A binder for this site on tail protein X from Aliarcobacter faced a mixed surface, with aromatic rings lying among acids, lysines and amides. The chemical problem was to cover the greasy parts while leaving the polar groups with partners.

The target sequence: MFKYTVTQNTTLDKVIYQFYKNLDDFKVILEANPLLKNKVILEVGDVVNLPILEKKQEVKVKRLWD

The starting antibody Fv: VH: EVQLVESGGGLVQPGGSLRLSCATSGYTSNSYVLHWVRQAPGKGLEWVASIFALEGDTNYNQRFKGRFTISLDKSKRTAYLQMNSLRAEDTAVYYCASDKDGTMYYWGQGTLVTVSS VL: DIQMTQSPSSLSASVGDRVTITCRASQSVSLFGEDYLHWYQQKPGKAPKVLISYADELESGVPSRFSGSGSGTDFTLTISSLQPEDFATYYCQHDTLDIVTFGQGTKVEIK

A model of the two together, with the target as the first chain:
């Protein structure tokens, strides 16, 4: 489990993308951050939990638009 | 094969507006962000804007001070760059790019915008 | 704002020479224990191509004569034995949560 303390205003998807280099598990990460669930903008001092994720065995083709 | 094709470039007068399109096709799994990057003749690369397709969150280069807007039309699998109040210094080739593993891996061929002075 | 300054702005070298290009960031580009600094190659009339990601990770299909090093604010791209096809402009690029910045570029010419 990695914990990131926000240092400048941002959004959860940008933090997730920066850390994981993808957004495949956005919902799982959102569930790990119940205190952030309803925040549109993350502010300085907010803490983001970034769990270590196992890759799913299912092979999926994901598109930019799906 | 992932393909990005820019269009909508051309000659425009100073103060005018232009909308660029980036049509995407092919295999795009592992892409989450679309970017616009420009290059003035004989100059370096300059990032313009990015958009995250999942939530629609955007980032802009502040040099353009709200003159440029990035957007998506998911039904057409197309991104746009709306450029307003154009100036001679906006003359450039405009590229769209999308990500792989956090880098700008996929690029289009670019579309030329000329703002005549 | 993070500024990315490359040195030199241009260079000429012979086939077989070792070439080094530096990139200096005005602030640390490290986040999550990684350096978010990437190197791109652009040949005339073509779109850029990623060579090296995260300071030192060579992209698939890129010749092993290319390498990257550095951390924090100071980074180097090295071409161990310059080839004629390496005639191009090279850019470093930083990305963080809200800002993408390219260096001004380094033009490599073959003598």
């Amino acid at each position: 489990m990695f914990k990131y303390t926000v240092t400048q205003n941002t959004t959860l998807d940008k933090v997730i993308y920066q850390f994981y280099k993808n957004l495949d598990d956005f919902k799982v990460i959102l569930e790990a951050n119940p205190l952030l669930k309803n925040k549109v903008i993350l502010e300085v001092g907010d803490v983001v939990n970034l769990p270590i994720l196992e890759k799913k065995q299912e092979v999926k083709v994901k598109r930019l638009w799906d | 094969e992932v393909q990005l094709v820019e269009s909508g470039g051309g000659l425009v007068q100073p103060g005018g507006s232009l909308r660029l399109s980036c049509a995407t096709s092919g295999y795009t799994s592992n892409s989450y962000v679309l970017h616009w990057v420009r290059q003035a003749p004989g100059k370096g690369l300059e990032w313009v804007a990015s958009i995250f397709a999942l939530e629609g969150d955007t980032n802009y280069n502040q040099r353009f001070k709200g003159r440029f807007t990035i957007s998506l039309d998911k039904s057409k699998r197309t991104a746009y760059l709306q450029m307003n109040s154009l100036r001679a210094e906006d003359t450039a080739v405009y590229y769209c790019a999308s990500d792989k593993d956090g880098t700008m891996y996929y690029w289009g061929q670019g579309t030329l915008v000329t703002v005549s002075s | 704002d993070i500024q990315m300054t490359q040195s030199p702005s241009s260079l000429s070298a012979s086939v077989g020479d070792r070439v080094t290009i530096t990139c200096r960031a005005s602030q640390s580009v490290s986040l999550f224990g990684e350096d978010y600094l990437h190197w791109y190659q652009q040949k005339p009339g073509k779109a850029p191509k990623v060579l090296i990601s995260y300071a030192d990770e060579l992209e698939s299909g890129v010749p092993s004569r290319f390498s990257g090093s550095g951390s924090g604010t100071d980074f180097t791209l090295t071409i161990s034995s310059l080839q004629p096809e390496d005639f191009a402009t090279y850019y470093c690029q930083h990305d963080t949560l809200d800002i993408v910045t390219f260096g001004q570029g380094t033009k490599v010419e073959i003598k």

Numbering runs sequentially along each chain. Binder residues carry HC or LC for the heavy or light chain, and unprefixed residues belong to the target. Every structure and outcome here was a model's prediction, and none was measured in a laboratory.

The first variant swapped E to A at HC position 55, T to N at LC position 96 and L to N at LC position 97. HC E55 had packed on D13 and F26, and LC T96 had grazed Q18. LC L97 had lain against V15 and Q18, hydrogen-bonding to Q18 through its backbone. The set was expected to lower affinity. LC N97 hydrogen-bonded to Q18 and the K14 backbone, but the binder shifted and HC A55 no longer reached F26. Lost nonpolar contact may have outweighed the new bonds.

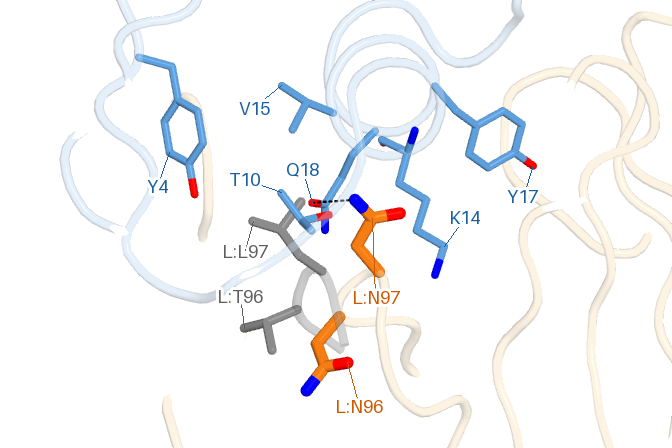
L to N at LC position 97 and T to N at LC position 96 near K14, V15 and Q18, with old side chains gray, new ones orange and target residues blue. The close-ups each come from a single predicted structure, whose polar contacts are dashed; a bond that most other predictions lack is treated as absent in the text.

Next came N to S at HC position 30, E to Y at LC position 34 and T to L at LC position 96. HC N30 had lacked a steady contact, LC E34 had formed a salt bridge with K21, and LC T96 had skimmed Q18. Predicted affinity fell sharply. No reliable pose emerged, so losing the salt bridge was only a possible cause.

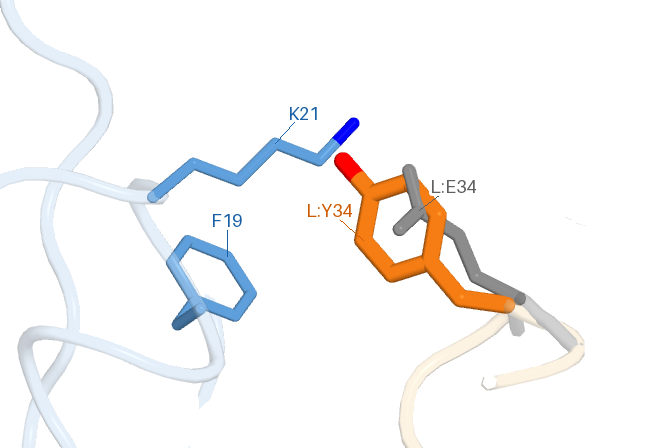
E to Y at LC position 34 near F19 and K21, with the variant laid onto the earlier pose.

A lone swap, D to E at HC position 57, lengthened an acid that had packed on T11 and the like-charged D13. It appeared to impair modelled binding. The glutamate stayed near D13 but lost the packing, and HC T58 lost its backbone hydrogen bond to K14. The longer chain probably fitted poorly while keeping the repulsion.

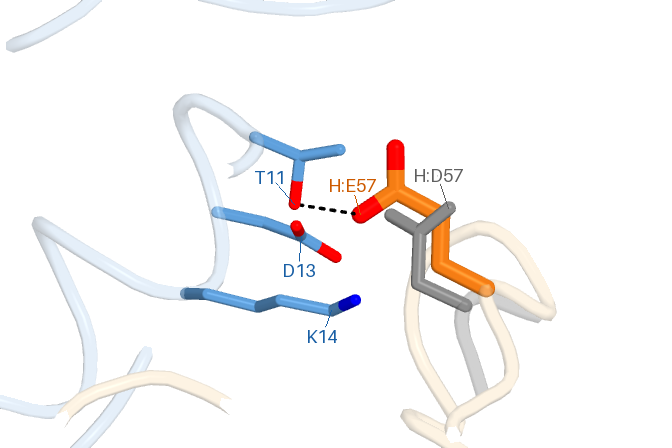
D to E at HC position 57, with T11, D13 and K14.

L to Q at LC position 31 replaced a leucine that had rested on Q18. It was expected to raise affinity, and this variant became the working design. The glutamine hydrogen-bonded to Q18, plausibly a better match for an amide than hydrocarbon. LC L97 also left V15 and moved its backbone bond from Q18 to Q8.

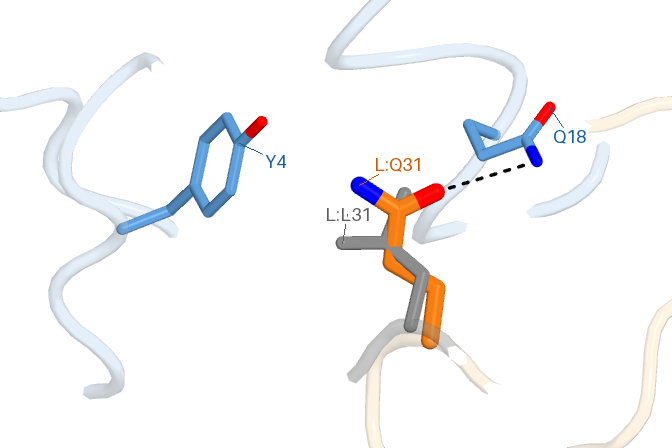
L to Q at LC position 31, with Y4 and Q18.

D to S at HC position 57 removed the acid beside D13, which in the working design also hydrogen-bonded to T11. Predicted affinity stayed about level, and the aspartate was kept. Serine hydrogen-bonded to D13 but gave up T11, so gain and loss may have cancelled.

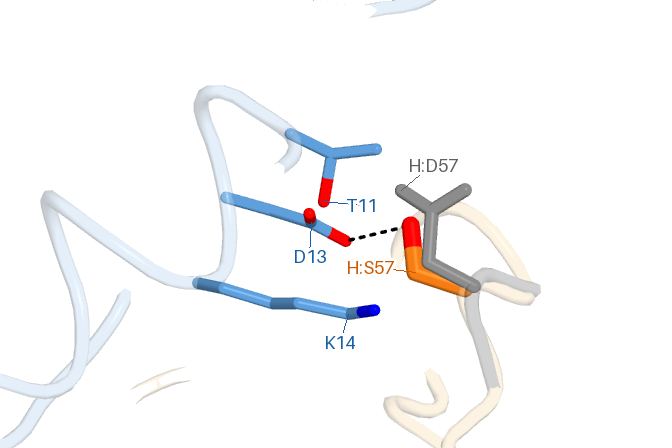
D to S at HC position 57, with T11, D13 and K14.

Another variant combined A to V at HC position 53, N to D at HC position 59 and Y to D at LC position 54. HC A53 had brushed L64, HC N59 had hydrogen-bonded to K14, and LC Y54 had packed on K21. Together they appeared to weaken modelled binding. The aspartates formed salt bridges with K14 and K21, but LC Q31 lost its bond to Q18. Perhaps the new charge pairs did not repay the cost of shedding water.

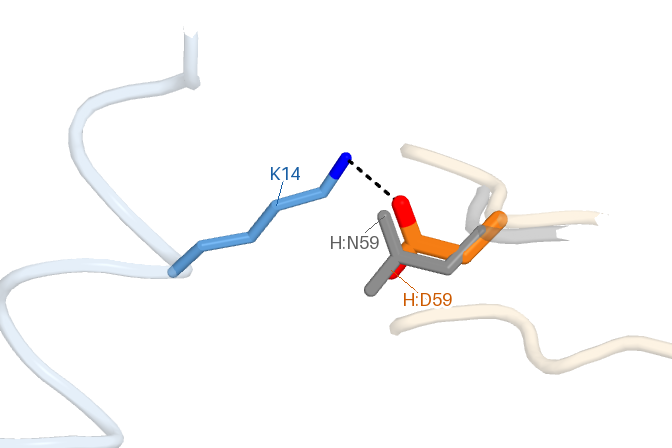
N to D at HC position 59, with K14.

T to N at LC position 96 was then tested alone, at a residue that had only grazed Q18. It was expected to lower affinity greatly. The asparagine grazed Q18 too, so its own contacts explained little. The effect may have been indirect, since LC L97 lost its bond to Q8 and HC E55 left F26.

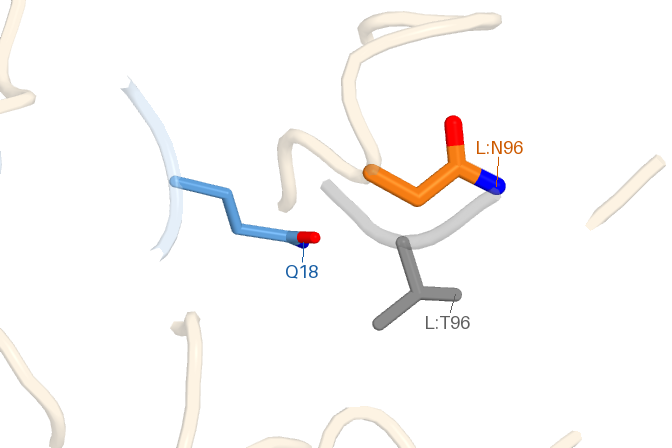
T to N at LC position 96, with Q18.

The next variant swapped S to D at HC position 29, D to G at HC position 101 and D to Y at LC position 95. HC S29 and HC D101 had been in faint contact with K60 and K21 respectively, while LC D95 had made a backbone hydrogen bond to Q18. Predicted affinity went down. LC Y95 lacked that bond and HC D29 sat near the like-charged D24, either of which could have hurt.

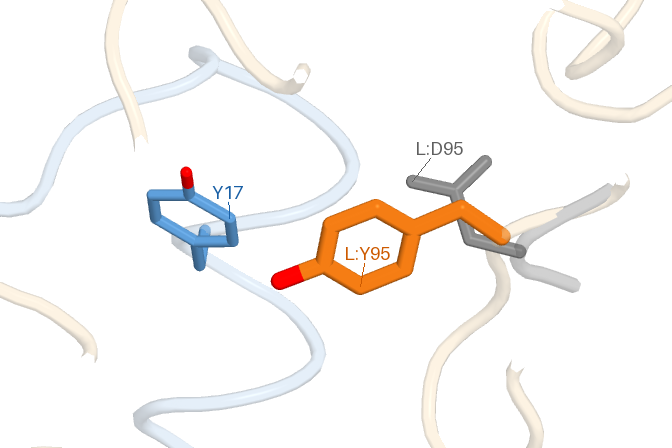
D to Y at LC position 95, with Y17.

Y to R at HC position 32 replaced a ring that had packed on Y17, N22, L23 and D24 and hydrogen-bonded to D24. It appeared to leave modelled binding about unchanged and was not adopted. The arginine found no steady partner, but the binder shifted and HC S31 took up L23 and D24, probably compensating.

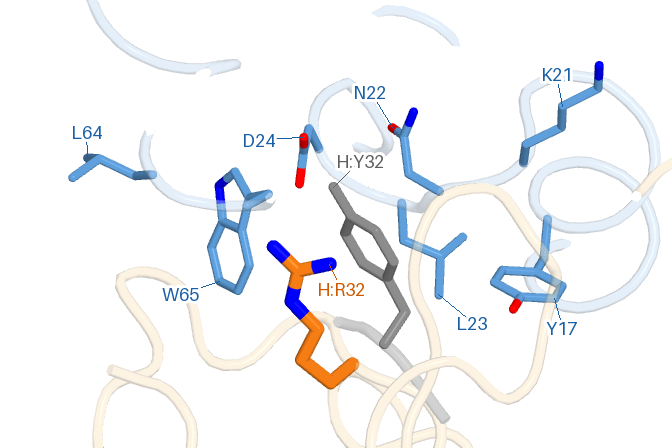
Y to R at HC position 32, with Y17, N22, L23 and D24.

S to T at HC position 31, L to Y at HC position 54 and L to M at LC position 97 came together. HC S31 had brushed L64, HC L54 had packed on L23 and F26, and LC L97 had held Q8. The combination was expected to reduce affinity. HC Y54 only skimmed F26 and K27, and the other new residues made no lasting contact, suggesting a poorer fit.

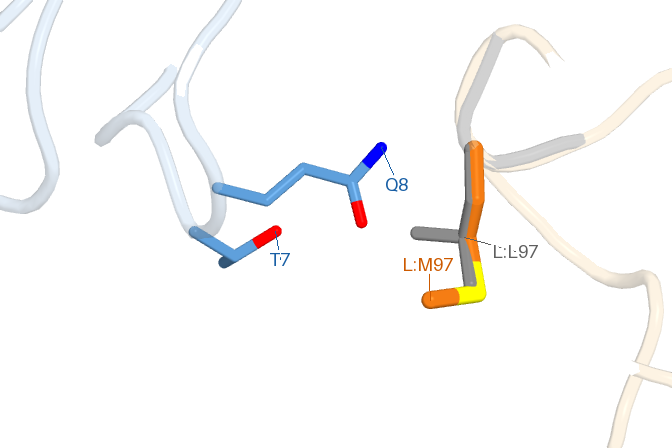
L to M at LC position 97, with T7 and Q8.

D to T at HC position 57 again replaced the acid against T11 and D13. Predicted affinity dropped. Threonine hydrogen-bonded to D13, as serine had, and packed on T11, D13 and K14, but HC E55 left D13 and LC Q31 lost its bond to Q18. Its extra methyl group may have disturbed the fit.

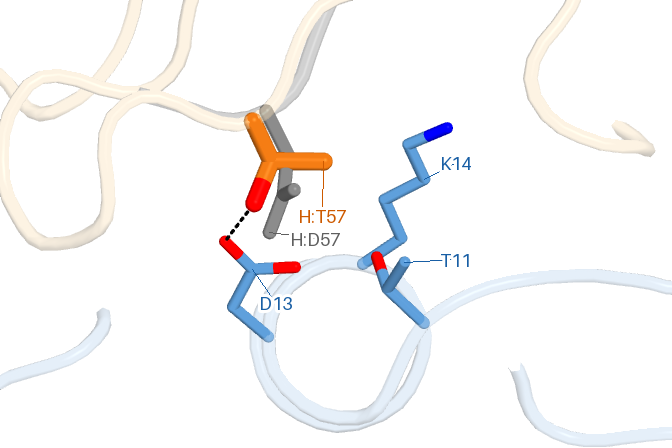
D to T at HC position 57, with T11, D13 and K14.

G to V at HC position 102 added a side chain where glycine had lightly touched Y17 and K21. It appeared to impair modelled binding severely. Valine packed on both, yet LC D95 and LC L97 lost their backbone bonds to Q18 and Q8. The loop probably needed glycine's small size or flexibility.

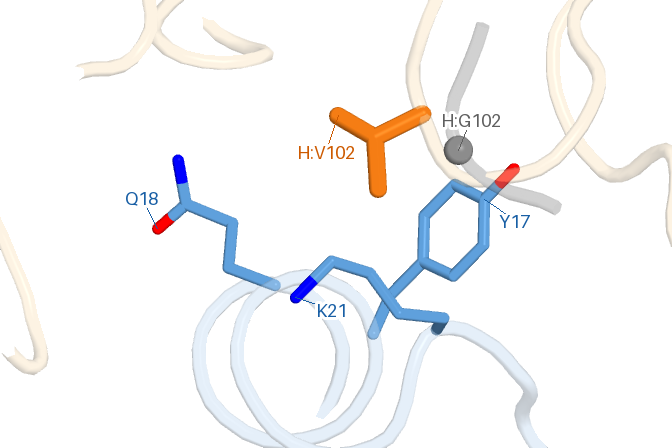
G to V at HC position 102, with Y17, Q18 and K21.

One variant swapped F to L at LC position 32, Y to H at LC position 54 and D to N at LC position 95. LC F32 had packed on F2, Y4, Q18, F19 and L50, LC Y54 had lain on K21, and LC D95 had bonded to Q18. The set was expected to lower affinity steeply. LC H54 and LC N95 kept their partners, but LC L32 missed L50. An underfilled aromatic patch was a plausible cause, though no variant isolated it.

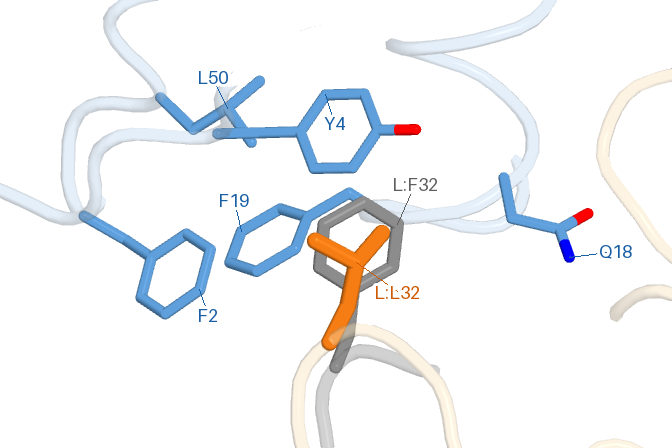
F to L at LC position 32, with F2, Y4, Q18, F19 and L50.

F to L at HC position 52 and N to Y at HC position 59 accompanied L to T at LC position 97. HC F52 had packed on K14 and Y17, HC N59 had bonded to K14, and LC L97 had held Q8. Predicted affinity plunged. Without a dependable pose, disruption around K14 remained a guess.

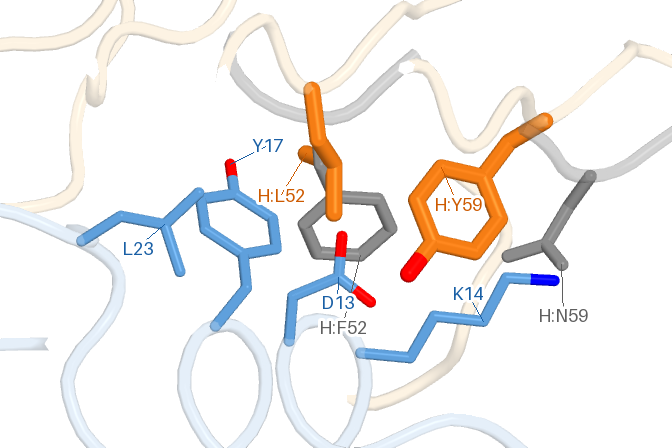
F to L at HC position 52 and N to Y at HC position 59, with D13, K14, Y17 and L23.

A further variant swapped E to L at HC position 55, E to D at LC position 34 and L to I at LC position 97. The old residues had contacted D13 and F26, K21, and Q8, respectively. The set appeared to improve modelled binding and became the working design. HC L55 packed on D13 and F26, LC D34 kept the salt bridge, and LC I97 settled against Y4, K14, V15 and Q18. The binder shifted, with HC S31 replacing HC Y32 on L23 and D24. Better packing and less acid near D13 may both have helped, but the credit could not be divided.

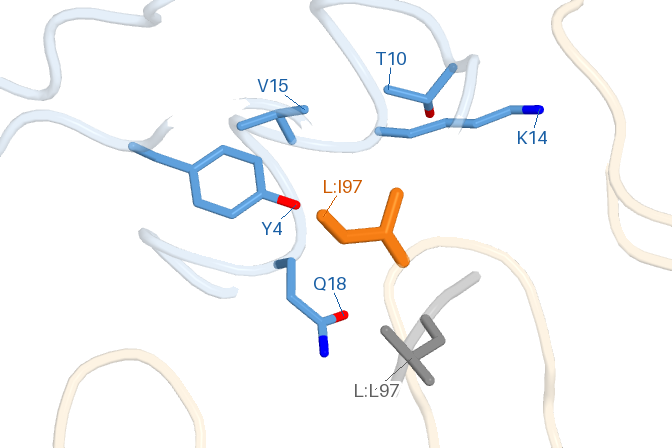
L to I at LC position 97 near Y4, K14, V15 and Q18, with the old binder laid onto the new pose.

That design, carrying HC L55, LC Q31, LC D34 and LC I97, was the best overall. It had a confidently modelled interface and was predicted to bind far better than the start.

Its sequence: VH: EVQLVESGGGLVQPGGSLRLSCATSGYTSNSYVLHWVRQAPGKGLEWVASIFALLGDTNYNQRFKGRFTISLDKSKRTAYLQMNSLRAEDTAVYYCASDKDGTMYYWGQGTLVTVSS VL: DIQMTQSPSSLSASVGDRVTITCRASQSVSQFGDDYLHWYQQKPGKAPKVLISYADELESGVPSRFSGSGSGTDFTLTISSLQPEDFATYYCQHDTIDIVTFGQGTKVEIK

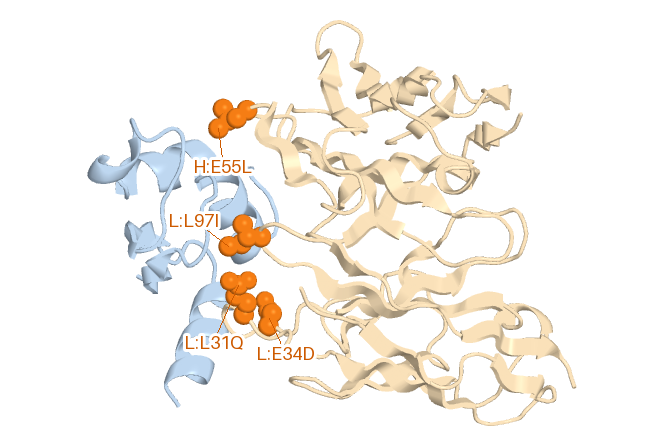
The whole final complex, with the target pale blue, the binder pale orange and side chains that differ from the start as orange spheres.

The predictions favored a polar partner for Q18 at LC position 31, the only gain traced to a single swap. With less certainty, they favored aromatic rings at LC position 32 for the F2, Y4 and F19 patch and at HC position 52 for K14 and Y17. The best design also placed leucines at HC positions 54 and 55 against F26, isoleucine at LC position 97 against V15, asparagine at HC position 59 against K14, and an acid at LC position 34 against K21.

At HC position 57, aspartate or serine fared better than glutamate or threonine. The predictions argued most clearly against valine at HC position 102 and asparagine at LC position 96, where the original residues had mattered despite hardly meeting the target.